Side-chain swaps in a minibinder against RsfS

The target is the ribosomal silencing factor RsfS from Eubacteriales.

Target sequence: MEKMIKKIHELLLDKKAQDIVTLSLKEVTTIADYFIVATGTSSTHINALSEHIEKELAKEHVYPKHKEGKLRGEWVLMDYTDIVIHIFNKELRSYYDLERIWNDAKRIEI

Starting binder sequence: SEEEEKIRLAAPLLRFAAAVLRAAISRNFGEDDPLVKKLSALISSDGDPEEDIEKLKEAFSAVIEKMKAAGKPDPFMVEYINEMLKKKDELLQ

This is the structural model for those sequences.
């Protein structure tokens, strides 16, 4: 799990995602063990981030169960079962305020 | 405009919440669970927003009840759902 989180962080950094945060949801909820949240600067950038992650993880035979938001371009959700990745533009990230809702979650330093 | 911005933000908010809850059901009960299919249909719906909102509320309640019935009550998930519904109402007003 820790290795996969670090890999996803590296992939996000490779394509210059902003404000990358990992939240541990262990002992908080059954939704997932981790959320990884990042900001993209445009719909094109958000899609490029998502495609980069999906392509690189597929090389290790790791596939998402679901991927949402591709057609709308304002956010993407990638469901990797124990890890859920959220990529938003800055505006939507502020409005949805996921980090405030999950205030009891532990931030993980990478 | 502000009203256009509110509608633009409110529409995907509930679809985002449905995708998060689908992840939860898939993780806890498997990809073949009927709620996964129900949530997937609602996430991709182009139907009447008012009808979809009511169907989404019904689906969110079904998720909470399924978690309780499985011995996995999840107060965080309940709070998350309530906050997302509240935020949707604030955006539409």
């Amino acid at each position: 799990m820790e290795k996969m989180i670090k890999k996803i962080h590296e992939l996000l950094l490779d394509k210059k995602a902003q404000d990358i945060v990992t939240l541990s949801l262990k002992e908080v909820t059954t939704i997932a063990d981790y959320f990884i949240v990042a900001t993209g600067t445009s719909s094109t950038h958000i899609n490029a981030l998502s495609e980069h992650i999906e392509k690189e993880l597929a090389k290790e035979h790791v596939y998402p169960k679901h991927k949402e938001g591709k057609l709308r371009g304002e956010w993407v959700l990638m469901d990797y079962t124990d890890i859920v990745i959220h990529i938003f533009n800055k505006e939507l990230r502020s409005y949805y305020d996921l980090e405030r809702i999950w205030n009891d979650a532990k931030r993980i330093e990478i | 405009s502000e009203e256009e911005e509110k509608i633009r933000l409110a529409a995907p908010l509930l679809r985002f919440a449905a995708a998060v809850l689908r992840a939860a059901i898939s993780r806890n009960f498997g990809e073949d669970d009927p709620l996964v299919k129900k949530l997937s249909a609602l996430i991709s719906s182009d139907g009447d927003p008012e009808e979809d909102i009511e169907k989404l509320k019904e689906a969110f309640s079904a998720v909470i009840e399924k978690m309780k019935a499985a011995g996995k009550p999840d107060p965080f998930m309940v709070e998350y759902i309530n906050e997302m519904l509240k935020k949707k109402d604030e955006l539409l007003q």

All structures and outcomes here are computed predictions, not laboratory measurements.

The first variant is L9Y, in the binder's helix 1, where leucine rests against target L92 and Y95. It ranks about level with the starting design, which remains the baseline. Tyrosine keeps L92 but lets go of Y95, suggesting that this contact is dispensable.

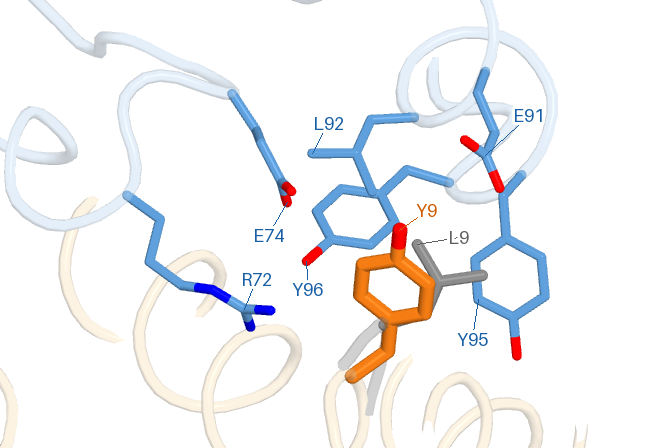
L9Y near target L92 and Y95, with the old side chain gray, the new one orange and target residues blue. Here and below, any dashes link polar atoms that lie close in one sampled model; the text counts only contacts that most of the models share.

D74P replaces a binder loop aspartate that hydrogen-bonds to target T29 and T30, including the T30 backbone. The variant ranks far lower. Proline makes no lasting target contact, and its ring cannot accept hydrogen bonds, so the loop probably loses an anchor.

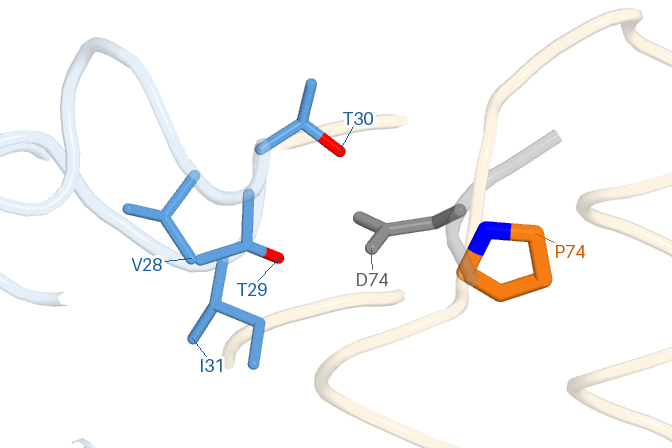
D74P beside target T29 and T30.

L9I returns to the binder leucine that touches target L92 and Y95. The ranking hardly moves, and L9 stays. Isoleucine keeps both contacts, so this position seems to tolerate differently shaped hydrophobic side chains.

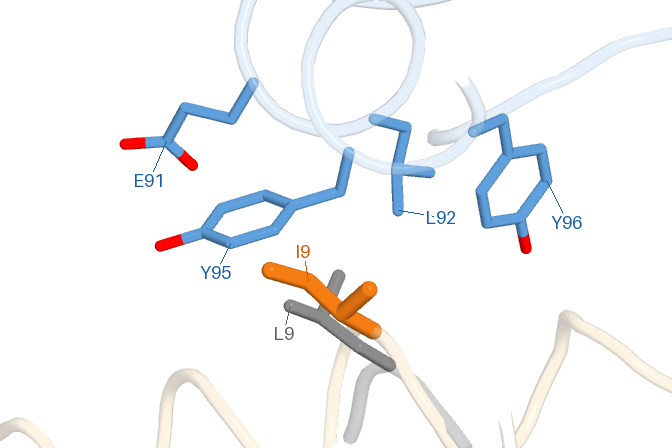
L9I with target L92 and Y95.

In binder helix 2, V36Y enlarges a valine that only grazes target H66. This ranks lower. Tyrosine hydrogen-bonds to H66, but binder E31 loses its own bond to that histidine, and binder R22 and A23 lose some packing. The ring may disturb more than it adds.

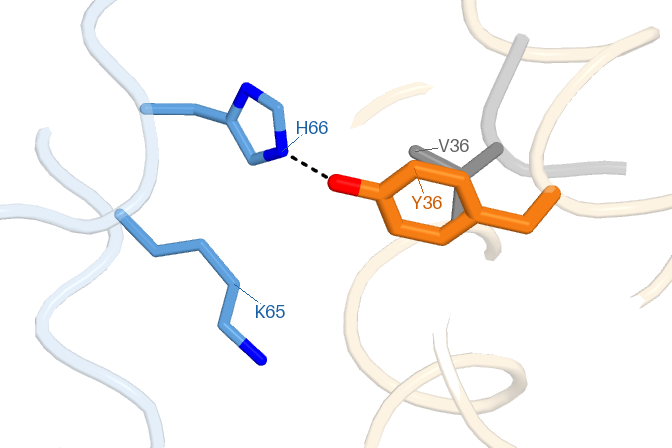
V36Y near target K65 and H66.

A24G removes a methyl group in binder helix 1 that sits against target I31. The variant ranks higher and becomes the baseline. Glycine scarcely reaches target T30 and I31, while binder N28 gains a hydrogen bond to T30 and binder E31 meets target K65. Binder R8 and L9 lose contacts. Glycine usually destabilizes a helix, but here the extra room may let it settle better against the target loop.

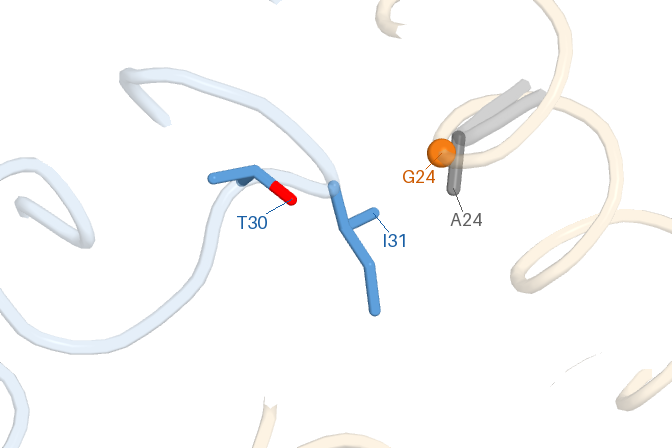
A24G beside target T30 and I31.

Next door, A23F replaces a binder alanine in faint contact with target I31, K65, D79 and V84. It ranks far lower than the new baseline. Phenylalanine presses against target L77, D79 and V84, while binder R27 loses packing with target D82. The ring may crowd the site or shield the charged D79 from water.

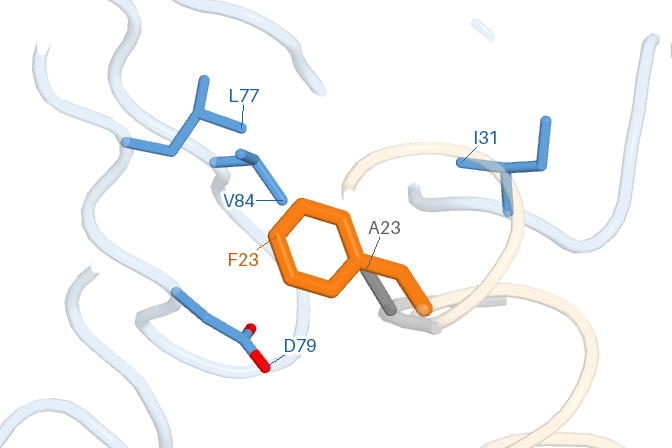
A23F among target I31, L77, D79 and V84.

L13E puts a charge in binder helix 1, where leucine leans on target Y96. The result is a lower rank. Glutamate touches target Y95 and hydrogen-bonds to Y96, but binder F16, F76 and Y80 lose hydrophobic contacts. The new bond probably fails to repay the cost of partly burying a carboxylate.

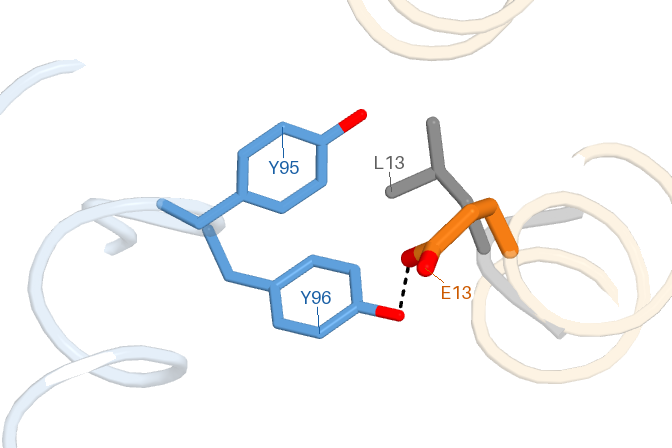
L13E next to target Y95 and Y96.

D74S shortens the binder loop residue that bonds to target T29 and T30. It ranks lower. Serine keeps a hydrogen bond to T29 but loses T30. Together with proline's larger fall, this suggests that the aspartate's whole network matters.

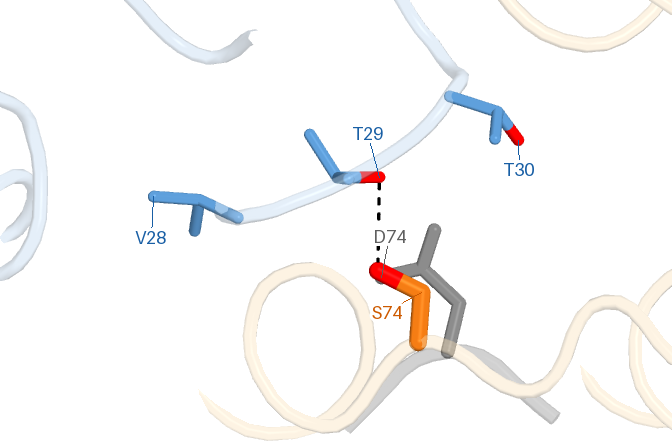
D74S with target V28, T29 and T30.

S26W swaps a serine in binder helix 1 that hydrogen-bonds to target K65. The variant ranks lower than the baseline. Tryptophan lies against target K65 and H66, but the serine's bond is gone and binder E31 loses its hold on both residues. Bulk seems a poor substitute for these polar interactions.

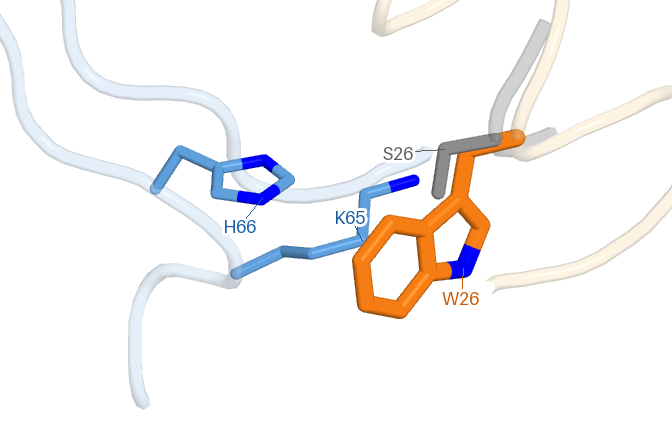
S26W beside target K65 and H66.

F16I trims a ring in binder helix 1 that nestles among target W75, H86, F88, Y96 and L98. The rank is essentially unchanged, so F16 stays. Isoleucine still reaches W75, F88 and Y96, which may be enough hydrophobic coverage for this patch.

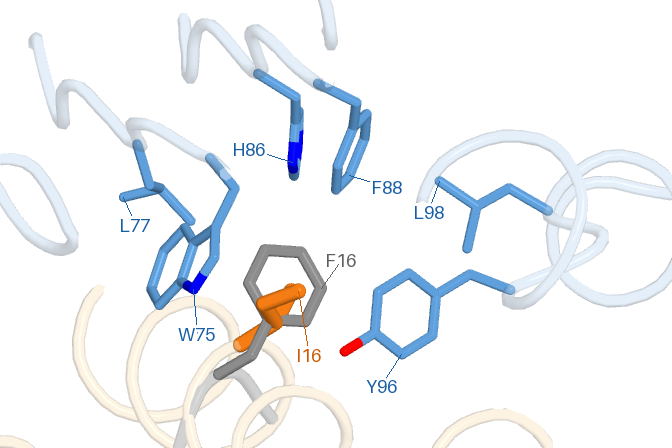
F16I among target W75, H86, F88, Y96 and L98.

In binder helix 4, E83K reverses the charge of a glutamate that forms a salt bridge with target R100 and touches I101. It ranks about the same and is not kept. Lysine still touches I101 and hydrogen-bonds to the R100 backbone, perhaps offsetting the lost bridge.

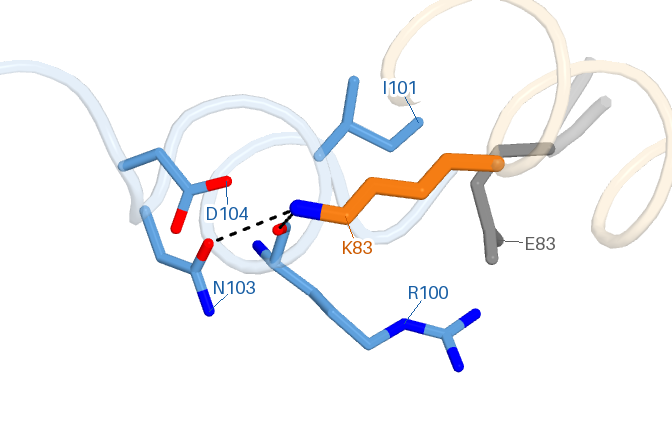
E83K near target R100 and I101.

F76K, also in binder helix 4, replaces a ring that contacts target V28, T29, I31 and W102. This variant ranks higher, and the swap joins A24G in the baseline. Lysine gives up I31 but keeps the others, adding a salt bridge with target D104 and a hydrogen bond to the backbone of target I101. Its long carbon chain likely preserves much of the packing while its charged tip finds partners that phenylalanine cannot use.

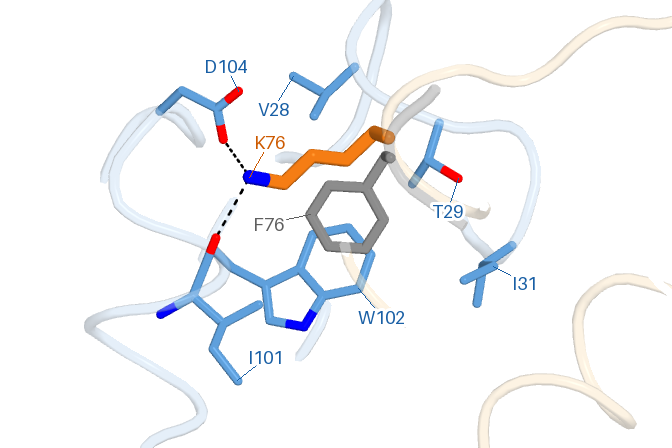
F76K among target V28, T29, I101, W102 and D104.

M77T shortens the neighboring binder methionine, which rests on target I31. The ranking holds steady, and M77 stays. Threonine only brushes target T29 and I31. Contacts gained elsewhere, including a bond from binder N28 to the target T30 backbone, may compensate.

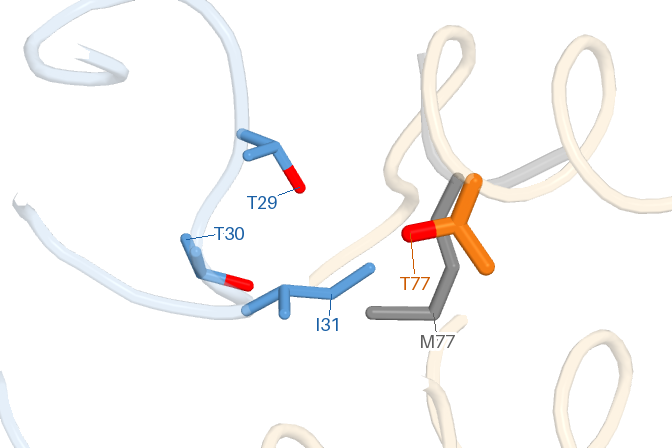
M77T beside target T29, T30 and I31.

P12E replaces a proline in binder helix 1 that hardly reaches target Y96. The variant ranks higher and is carried forward. Glutamate forms a salt bridge with target R72, and lies against target W75 while hydrogen-bonding to it. With other contacts unchanged, these additions are the likely cause, though removing a proline may also steady the helix.

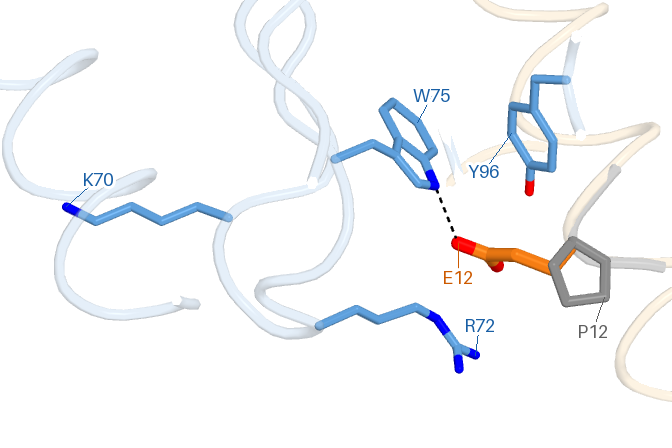
P12E with target R72, W75 and Y96.

L13A cuts back the binder leucine that lies against target Y96. It ranks alongside the baseline, which keeps L13. Alanine still touches Y96, and its backbone hydrogen-bonds to that residue. The earlier drop with glutamate therefore seems to reflect charge more than the loss of leucine's bulk.

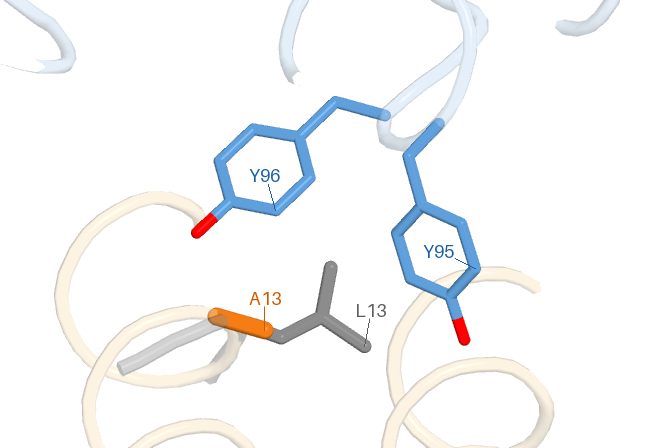
L13A near target Y95 and Y96.

M77T is tried again, now on the baseline carrying E12, where methionine still contacts target I31. Once more the rank is about the same, and the swap is left out. Threonine again makes only glancing contact and binder N28 bonds to the target T30 backbone, so methionine appears replaceable.

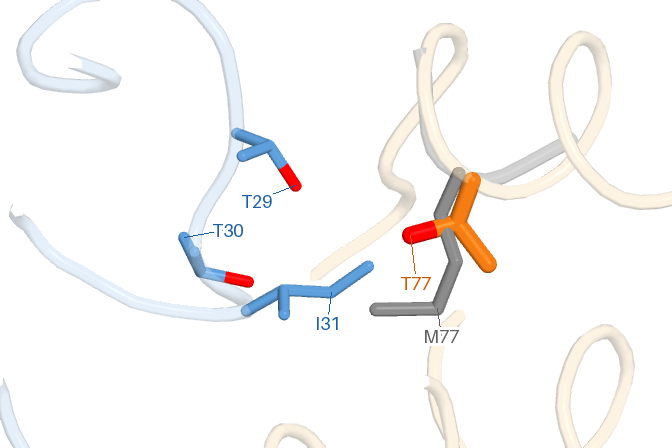
M77T with target T29, T30 and I31.

I43V removes a carbon from an isoleucine in binder helix 2 that touches target E68. There is no real change in rank, and I43 remains. Valine keeps the contact, so the extra carbon probably contributes little.

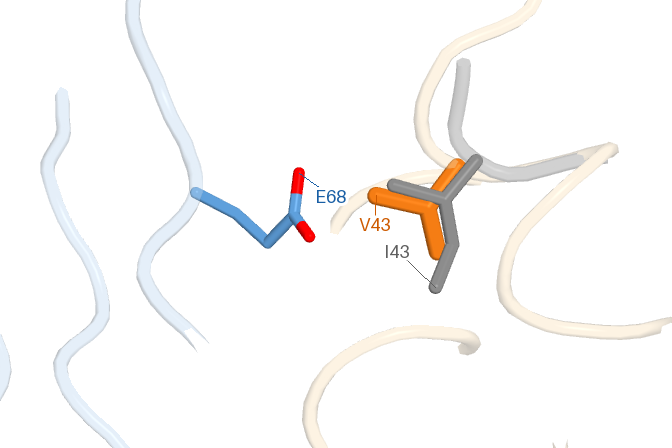
I43V next to target E68.

Y80I replaces a tyrosine in binder helix 4 that sits against target I101 and W102. The variant ranks roughly even with the baseline and is not adopted. Isoleucine merely skims target L98 and I101, but binder E79 picks up contact with I101, which may cushion the loss.

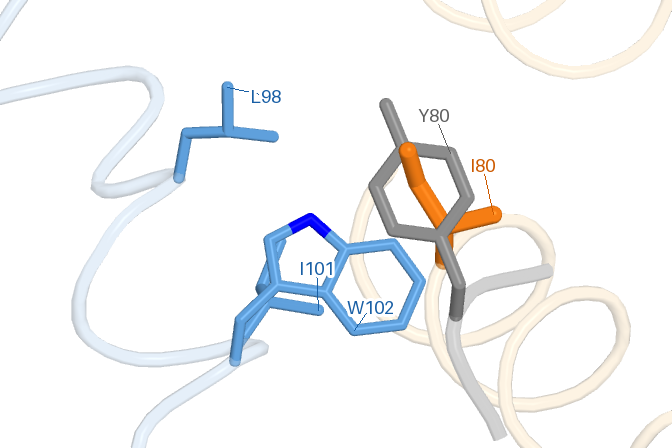
Y80I near target L98, I101 and W102.

The best design overall is P12E+A24G+F76K, which ranks far higher than the start and has a confidently predicted interface.

Final sequence: SEEEEKIRLAAELLRFAAAVLRAGISRNFGEDDPLVKKLSALISSDGDPEEDIEKLKEAFSAVIEKMKAAGKPDPKMVEYINEMLKKKDELLQ

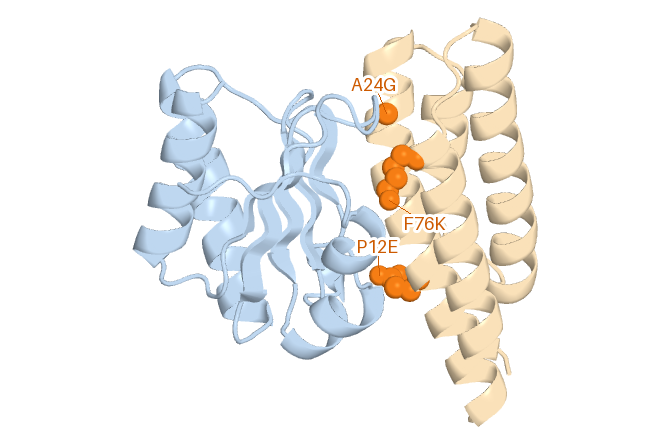
The whole final complex, with the target pale blue, the binder pale orange and the side chains that differ from the start as orange spheres.

The predictions favor a binder that covers the target's hydrophobic patch and surrounds it with well-matched polar groups. Binder position 16 suits a hydrophobic side chain, phenylalanine or isoleucine, against target W75, F88 and Y96, and position 13 suits a nonpolar one, leucine or alanine. Around them, the favored binder residues are glutamate at 12 for target R72 and W75, glycine at 24 beside target T30 and I31, aspartate at 74 for target T29 and T30, and lysine at 76 for target D104 and the I101 backbone. Binder R22 and R27 also form modelled salt bridges, with target E68 and with D33 and D82 respectively, though no variant tests them.

Binder positions 9, 43, 77, 80 and 83 tolerate the swaps tried without benefiting. The predictions disfavor large aromatics at 23, 26 and 36, a negative charge at 13, and the loss of hydrogen bonds at 74. On this surface, a new contact seems to help predicted binding most when it leaves the neighboring polar network intact.